# Fitting an antibody to the charged helices of SpaM

A helical surface crowded with glutamate, lysine and arginine poses an awkward chemical problem. Charged groups give up water reluctantly, so a binder must offer them polar partners while also covering the small hydrocarbon patches between them. Here that surface belonged to the Salmonella surface presentation of antigens protein SpaM, and the binder was an antibody Fv.

Target sequence: MQAEEAAIVEQIAGLKLLLDTLRAENRQLSREEIYSLLRKQSIVRRQIKDLELQITQIQEKRDELEKKRQEYQEKSKYWLRKEGNYQRWIIRQKRLYIQREIQQEEAESEEII

Starting antibody: VH: QVQLQESGPGLVAPSQSLSITCTVSGFSLTPYRDNWVRQPPGKGLEWLGMISKSGSTWYNSALKSRLSISKDNSKSQVFLKMNSLHTDDTARYYCARWKYYSLAYWGQGTTLTVSS VL: DIVLTQSPASLSASVGETVTITCRASGNVNYGLAWYQQKQGKSPQLLVYYIHFLADGVPSRFSGSGSGTQYSLKINSLQPDDFGSYYCQHNNYSSPTFGGGTKLEIK

Predicted complex (target, then binder):
């Protein structure tokens, strides 16, 4: 994905440089020469647009995949938190139970002289 | 070719909500995603979030609980909402459009002051 | 999240000098790094995209380079119009963030 995108970006940069060389220079051009130059420019601009569309399509696919990855990560974090909360609740219930047993034993000891 | 312009309330009280609108105009061959960036006075740039062509959103993790980005394609508008404002939210807010994996088009920004 | 650390935070230089600004990433950002210029009181403007490609209208005296976690912006033969602030930014989905900025001032 990144290597393909980098190659497309390089192609666009090259075509933009080519487009710069197709500018009318400070000289008189015949009517036929002007039309030929405009036609070449139009072809290069179309090639740039096609490559820009390809990058947009690749990025849209990456957006979808990244959103799915984030959803899976959030689901995983949610389940880990729920398991942790349940484990903490179990430990607390055991601790409260033991504490009640100790209090009952202390109360029974105080009643004996 | 592409022009972006932010508009917002200018001055807002703390704990209130901010709503800023970015209006996009001009011919664009590859509208892709729009971003919000802010800059406190005398400080650097902070990315806030983005919205894709399809409407998916990503946010700065530190601000995610207070941010909402949406858009209205029929009006060519992108919206930023921020709740529970603090004086630290005083900044210039920019919208910017993504192209070539970078923020190629920026608006002029709109200043928000959060003050009693 | 990837943190970008720019250095120096500020830099004084004279017209005609060559300067280099660096951007260090906490993780690999290959081909996803851009540079922006912000003149006083203006919006940021894109200078370099995808590490080393110049944005439209940017003079060739600007150049970007780097790989892995080390990136730089070089400005040859400084012009008066080059003074302002410069920011790097990674463009990955995992929290695209800006560097802290480098203020380039006239000496």
């Amino acid at each position: 994905m990144q290597a393909e995108e980098a190659a497309i970006v390089e192609q666009i940069a090259g075509l933009k440089l080519l487009l710069d060389t197709l500018r009318a220079e400070n000289r008189q051009l015949s009517r036929e020469e002007i039309y030929s130059l405009l036609r070449k420019q139009s072809i290069v601009r179309r090639q740039i647009k096609d490559l820009e569309l390809q990058i947009t399509q690749i990025q849209e696919k990456r957006d979808e995949l990244e959103k799915k990855r984030q959803e899976y990560q959030e689901k995983s974090k949610y389940w880990l938190r729920k398991e942790g909360n349940y484990q903490r609740w179990i430990i607390r219930q055991k601790r409260l139970y033991i504490q009640r047993e100790i209090q009952q034993e202390e109360a029974e000891s105080e009643e004996i002289i | 070719q592409v022009q972006l312009q932010e508009s917002g309330p200018g001055l807002v009280a703390p704990s209130q909500s901010l709503s800023i609108t970015c209006t996009v105009s001009g011919f664009s061959l590859t509208p892709y995603r729009d971003n919000w960036v802010r800059q406190p006075p005398g400080k650097g740039l902070e990315w806030l979030g983005m919205i894709s062509k399809s409407g998916s959103t990503w946010y700065n993790s530190a601000l995610k609980s207070r941010l909402s980005i949406s858009k209205d394609n029929s009006k060519s508008q992108v919206f930023l909402k921020m709740n529970s404002l603090h004086t630290d939210d005083t900044a210039r807010y920019y919208c910017a459009r993504w192209k070539y994996y970078s923020l190629a088009y920026w608006g002029q920004g709109t200043t928000l002051t959060v003050s009693s | 999240d990837i943190v970008l650390t720019q250095s120096p935070a500020s830099l004084s230089a004279s017209v005609g000098e060559t300067v280099t600004i660096t951007c260090r990433a906490s993780g690999n950002v290959n081909y996803g790094l851009a540079w922006y210029q912000q003149k006083q009181g203006k919006s940021p403007q894109l200078l370099v995209y995808y590490i080393h490609f110049l944005a439209d209208g940017v003079p060739s005296r600007f150049s970007g380079s780097g790989s892995g976690t080390q990136y730089s912006l070089k400005i040859n033969s400084l012009q008066p119009d080059d003074f302002g602030s410069y920011y790097c930014q990674h463009n990955n989905y995992s929290s695209p963030t800006f560097g802290g900025g480098t203020k380039l001032e006239i000496k």

No binding was measured; every structure and effect described here was computed. H: and L: mark the antibody's heavy and light chains, each numbered sequentially, and unprefixed residues belong to SpaM. Each mutant was built on and compared with the reference, the best design up to that point.

## H:T30→L + H:K53→R

H:T30, in CDR-H1, rested against E52, while H:K53, in CDR-H2, formed a salt bridge with E60. In this mutant, predicted binding was about as strong as in the reference, which stayed. Leucine still touched E52 and arginine still paired with E60, so the chemistry had probably changed little.

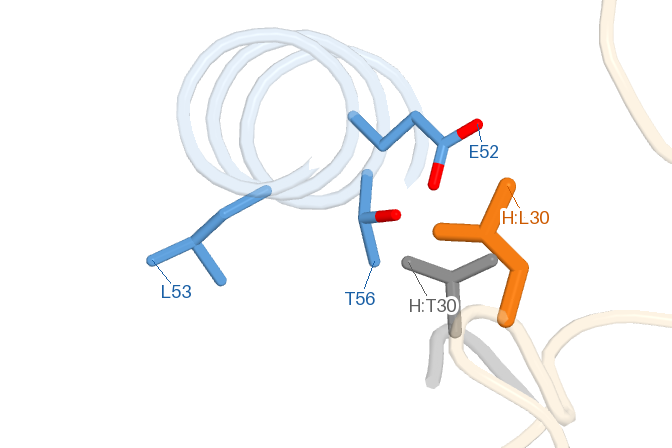
H:T30→L near E52 and T56, with the old side chain gray, the new one orange and target residues blue. Each close-up shows one of several predicted models, with close polar atoms joined by dashes; the text follows the consensus of the predictions, so the two can differ.

## H:Y101→F + L:Y31→H + L:D56→E

H:Y101, in CDR-H3, hydrogen-bonded to E5 and leaned on I55. L:Y31 had no stable contact, and L:D56 paired with K16. The predicted change in binding was negligible, and the reference stood. Phenylalanine touched E5, V9 and I55, histidine grazed Q2, and glutamate let go of K16. Neither lost polar bond appeared essential.

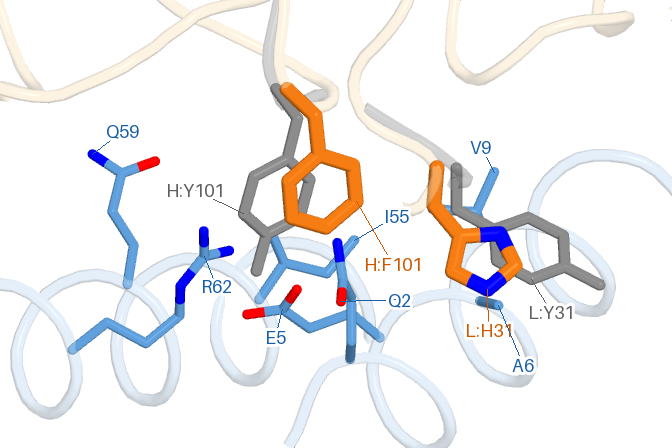
H:Y101→F + L:Y31→H near Q2, E5, V9 and I55.

## L:F53→N + L:Y93→R

L:F53, in CDR-L2, covered V9, E10 and A13. L:Y93, in CDR-L3, lay along R62, D63 and E66, hydrogen-bonding to D63. I'd call this mutant a predicted winner, and it became the reference.

Asparagine and its neighbor L:H52 both hydrogen-bonded to E10. Arginine formed a salt bridge with E66, although it approached the like-charged R69, and H:K53 lost its bridge to E60. Giving E10 and E66 polar partners plausibly outweighed those costs.

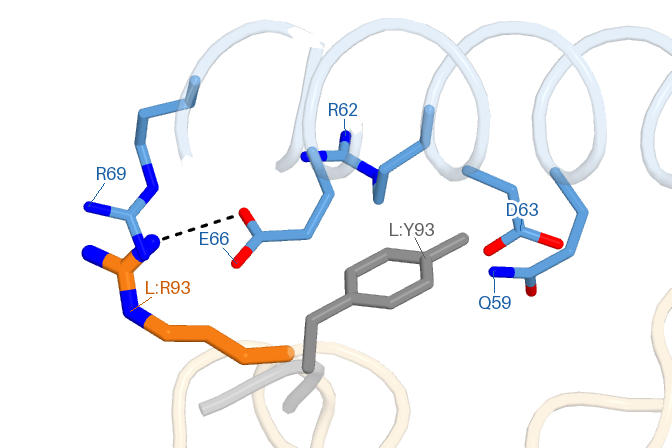
L:Y93→R near D63, E66 and R69.

## H:S52→R + H:W58→Y + H:Y101→N

In CDR-H2, H:S52 brushed E60 and D63, and H:W58 lay against K67. H:Y101 contacted E5, V9 and I55. Relative to the reference, predicted affinity was sharply lowered, and the mutant was dropped. No reliable complex emerged. Arginine may have crowded the serine's space, or asparagine may have covered the hydrophobic patch poorly.

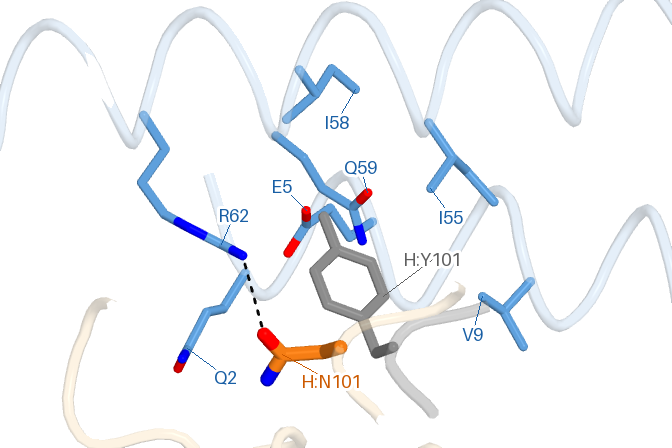
H:Y101→N near E5, V9 and I55.

## H:Y32→I + H:W58→K + L:R93→L

H:Y32 by now only grazed T56, H:W58 touched K67, and L:R93 paired with E66. The predicted outcome was a loss of affinity, so the reference remained. The antibody's placement was uncertain. Lysine could have been repelled by K67, and leucine had no charge to offer E66.

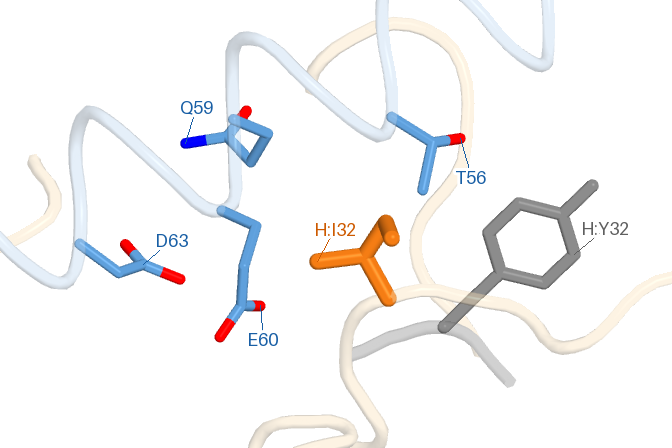
H:Y32→I overlaid on the earlier pose, near T56, Q59 and E60.

## H:Y101→M + L:D56→Y

H:Y101 spanned E5, V9 and I55, and L:D56 paired with K16. This mutant was predicted to hold SpaM about as tightly as the reference and was not kept. Methionine retained contact with E5 and V9, while the new tyrosine found no lasting partner. L:N53 lost its bond to E10, but L:Y49 reached A13 and L:Y50 reached E10, perhaps compensating.

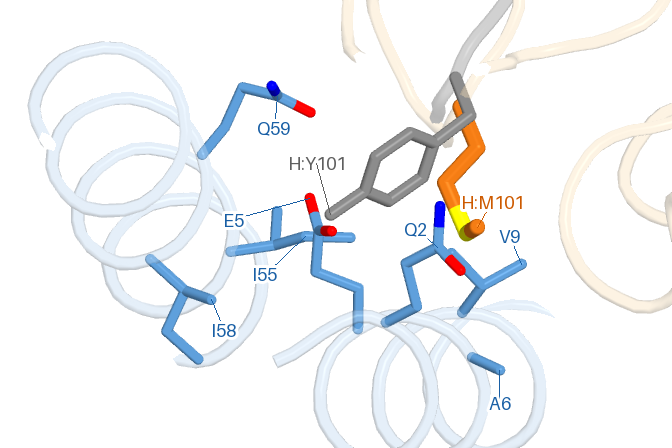
H:Y101→M near E5, V9 and I55.

## H:R33→N + H:S54→H + L:R93→Y

H:R33 touched Q59 and paired with D63, H:S54 hydrogen-bonded to E60, and L:R93 paired with E66. The computed change in binding was a large decrease, leaving the reference in place. No dependable pose was found. Since the starting antibody had accommodated L:Y93, suspicion fell more on the heavy-chain mutations, which disturbed the partners of D63 and E60.

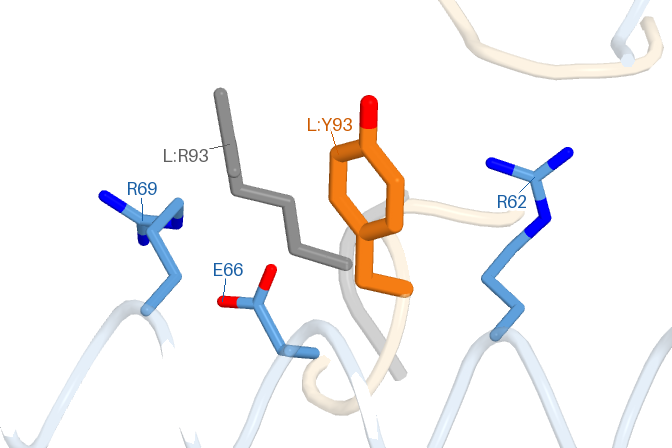
L:R93→Y overlaid on the earlier pose, near R62, E66 and R69.

## H:K53→R + H:Y100→H + H:Y101→F

H:K53 rested on E60, and H:Y101 on E5, V9 and I55. H:Y100 touched I12 and hydrogen-bonded to both K16 and E52. I'd count this mutant a heavy loser in predicted binding, and it was discarded. It had no trustworthy pose. The other two mutations had appeared in neutral mutants, making H:Y100→H the likeliest cause; histidine may have been too short to link K16 and E52.

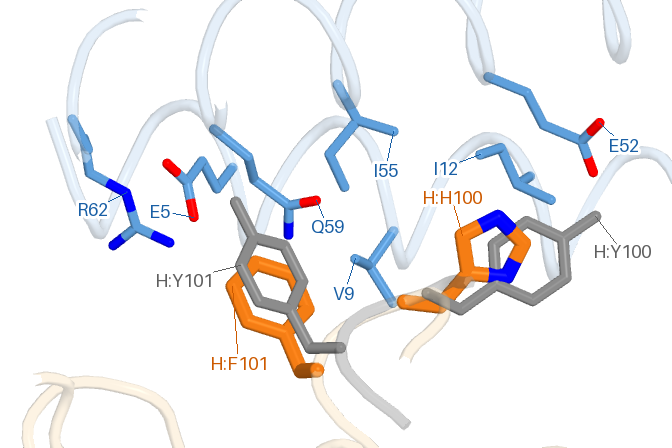
H:Y100→H + H:Y101→F near E5, V9, I12, E52 and I55.

## H:T57→R + H:Y101→H + L:Y50→M

The backbone of H:T57 hydrogen-bonded to K67. H:Y101 covered E5, V9 and I55, with L:Y50 alongside on A6 and V9. Expected affinity fell far below that of the reference, which was retained. Without a credible complex, the cause remained open: arginine might have repelled K67, or replacing both tyrosines might have loosened the packing around V9.

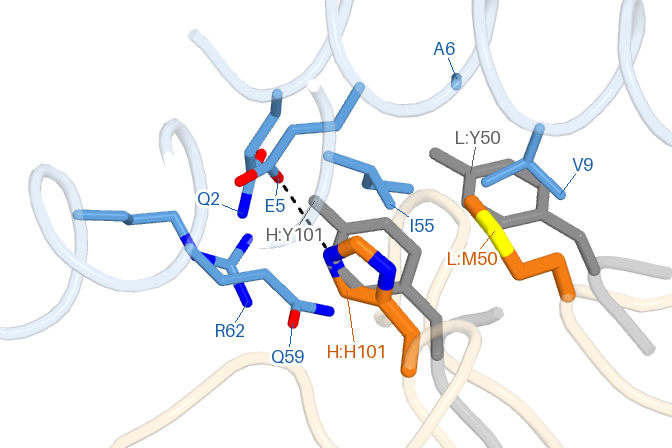
H:Y101→H + L:Y50→M near E5, A6, V9 and I55.

## L:Y49→P + L:R93→K

The framework residue L:Y49 touched V9, and L:R93 paired with E66. The prediction was a large loss of affinity, and neither mutation was kept. The pose was unresolved. Lysine preserved the charge, so proline seemed the likelier problem, as it removed an aromatic ring and constrained the backbone just before CDR-L2.

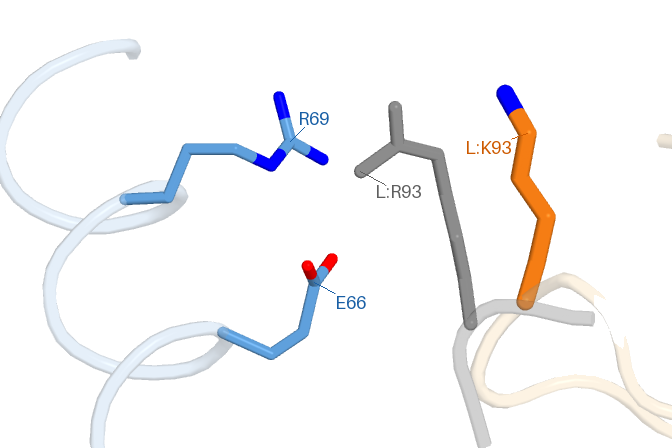
L:R93→K overlaid on the earlier pose, near E66 and R69.

## H:W58→F + L:R93→S

H:W58 touched only K67, while L:R93 paired with E66 close to R69. In this mutant, predicted binding was much stronger, and it became the reference.

Phenylalanine lay against D63, E66, K67 and Q70, whereas serine made only glancing contacts. H:S52 gained packing on D63, H:S56 on K67, and H:W98 on I55. The smaller ring may have let CDR-H2 settle closer, though relief of repulsion from R69 could also have contributed.

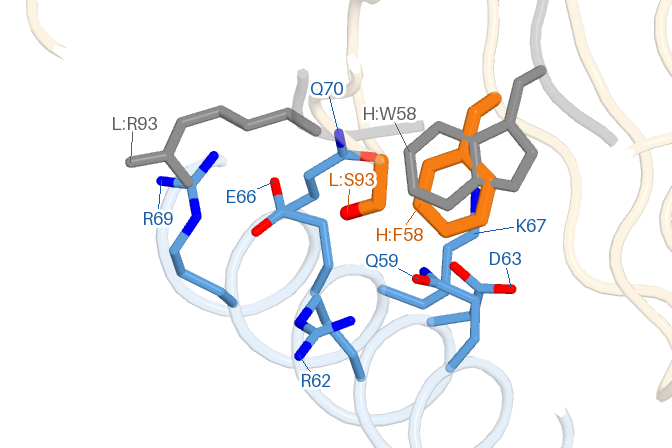
H:W58→F + L:R93→S near D63, E66, K67, R69 and Q70.

## H:Y101→L + L:Y50→R

H:Y101 contacted E5, V9 and I55, and L:Y50 covered A6 and V9. The modelled change in binding was essentially none, so the reference stayed. Leucine touched E5, A6 and V9, and arginine kept the tyrosine's contacts while adding a salt bridge to E10. That gain may have been offset by H:W98 losing I55 and Q59.

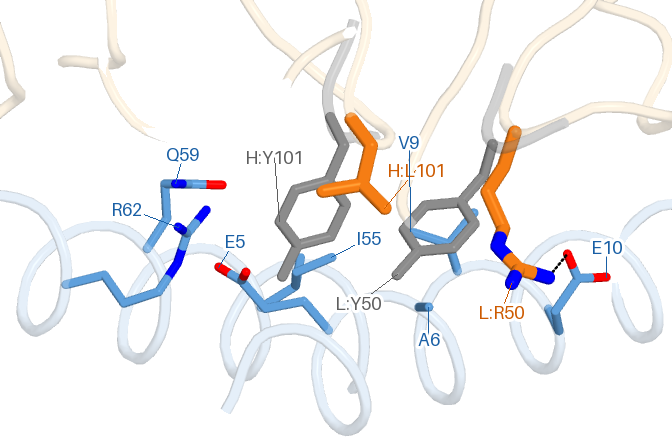
H:Y101→L + L:Y50→R near E5, A6, V9 and E10.

## H:S52→R + H:Y100→W

H:S52 sat against D63, and H:Y100 linked K16 and E52 beside I12. I'd call this pair a major loser for predicted binding, and it was set aside. The antibody could not be placed reliably. Both replacements were bulkier, and tryptophan lacked the hydroxyl that can both donate and accept hydrogen bonds, so either could have been responsible.

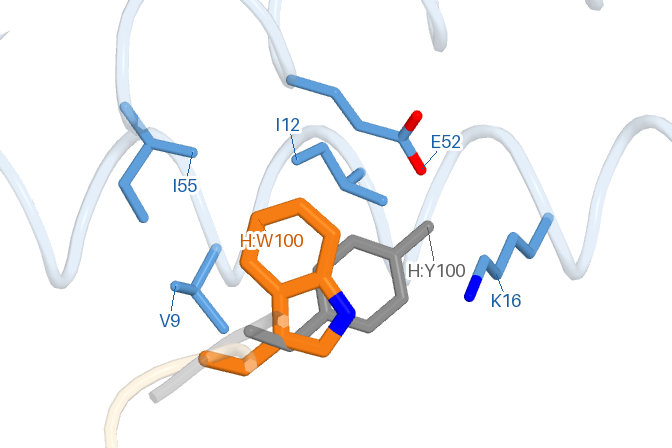
H:Y100→W near I12, K16 and E52.

## H:S56→N + H:K99→L + L:S93→R

H:S56 touched K67, H:K99 formed a salt bridge with E52, and L:S93 skimmed Q59, R62, D63 and E66. Relative to the reference, predicted affinity was raised, and all three mutations were carried forward.

Asparagine stayed on K67, and leucine lay against E52 without a salt bridge. Arginine again paired with E66 near R69, and L:S94 gained a hydrogen bond to D63, while L:N53 lost its bond to E10. No mutation could be credited alone, but arginine's successful return suggested that H:W58→F had driven the earlier gain.

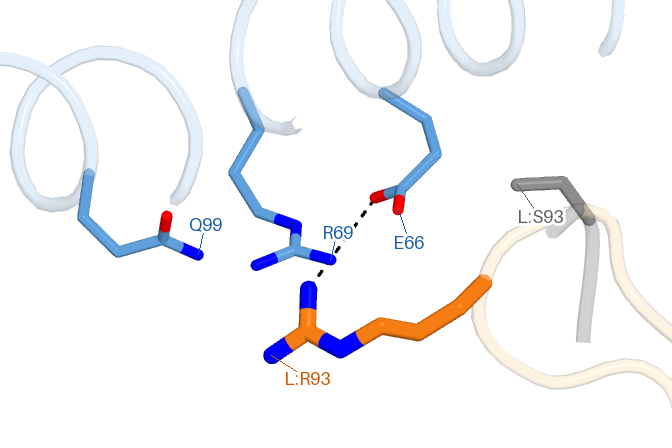
L:S93→R near E66 and R69, with the earlier binder overlaid on the new pose.

## H:S54→T + H:N56→L

H:S54 hydrogen-bonded to E60, and H:N56 touched K67. The predicted outcome was little change in affinity, and the reference held. Threonine lost E60, H:K53 lost its backbone bond there, and the L:R93 salt bridge disappeared. Leucine spread across D63, E64 and K67, possibly balancing those losses.

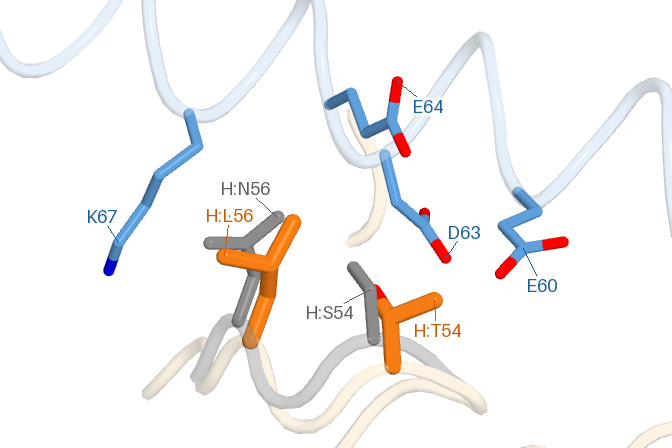
H:S54→T + H:N56→L near E60, D63, E64 and K67.

## H:S52→G + H:Y100→F + L:S94→Y

H:S52 touched D63, L:S94 hydrogen-bonded to it, and H:Y100 linked K16 with E52. In this mutant, predicted binding was far weaker, and the reference was kept.

Glycine made no stable contact. Phenylalanine lost I12 and both of the tyrosine's hydrogen bonds, instead touching E52 and I55 and bonding through its backbone to Q59. The new L:Y94 engaged R62, D63 and E66, but H:R33 and H:W98 lost their packing on Q59. The missing hydroxyl of H:Y100 was a plausible cause, though not an isolated one.

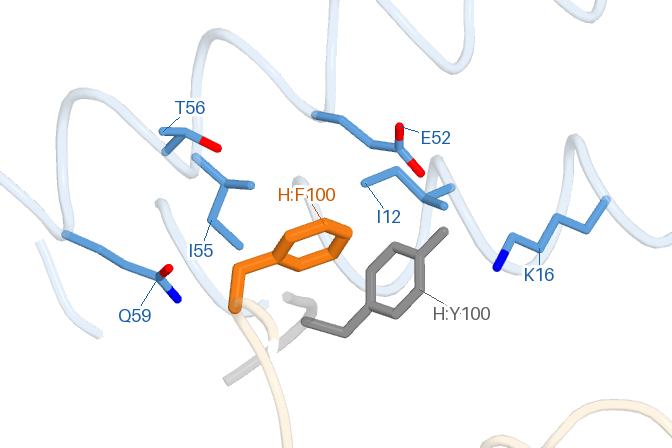
H:Y100→F near I12, K16, E52 and I55.

## The resulting antibody

The best design carried H:S56→N + H:W58→F + H:K99→L + L:F53→N + L:Y93→R. It was predicted to bind far better than the starting antibody, with moderate confidence in its interface.

Final sequence: VH: QVQLQESGPGLVAPSQSLSITCTVSGFSLTPYRDNWVRQPPGKGLEWLGMISKSGNTFYNSALKSRLSISKDNSKSQVFLKMNSLHTDDTARYYCARWLYYSLAYWGQGTTLTVSS VL: DIVLTQSPASLSASVGETVTITCRASGNVNYGLAWYQQKQGKSPQLLVYYIHNLADGVPSRFSGSGSGTQYSLKINSLQPDDFGSYYCQHNNRSSPTFGGGTKLEIK

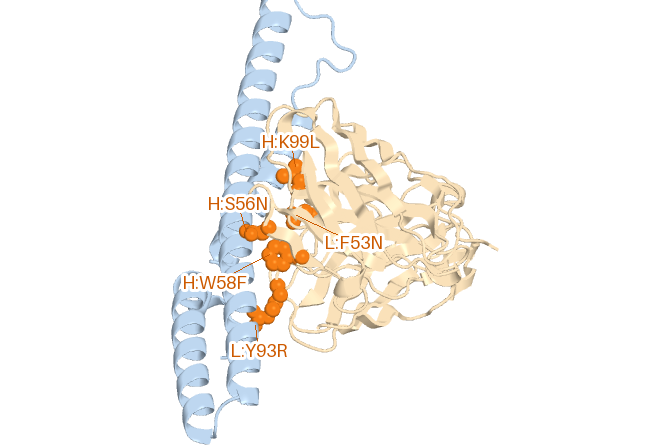
The final complex, with SpaM pale blue, the antibody pale orange and mutated side chains as orange spheres.

## What SpaM asked of a binder

The predictions favored tyrosine at H:100, linking K16 and E52 beside I12, and the compact ring of H:F58 across D63, E66, K67 and Q70. The acidic stretch was met by H:S54 at E60, H:R33 and L:S94 at D63, and L:R93 at E66, although serine also served at L:93. Near E10, they favored polar groups such as L:H52 and L:N53.

Around V9, covered by L:Y49, L:Y50 and H:Y101, hydrocarbon contact seemed to matter most. Position H:101 accepted phenylalanine, methionine or leucine, whereas asparagine and histidine appeared only in much poorer mutants. Salt bridges from H:K99 and L:D56 appeared dispensable.

The predictions argued against replacing H:Y100 or the small H:S52, placing positive charge beside K67, and putting proline at L:49. Each of these warnings came from combined mutations and so remained an inference.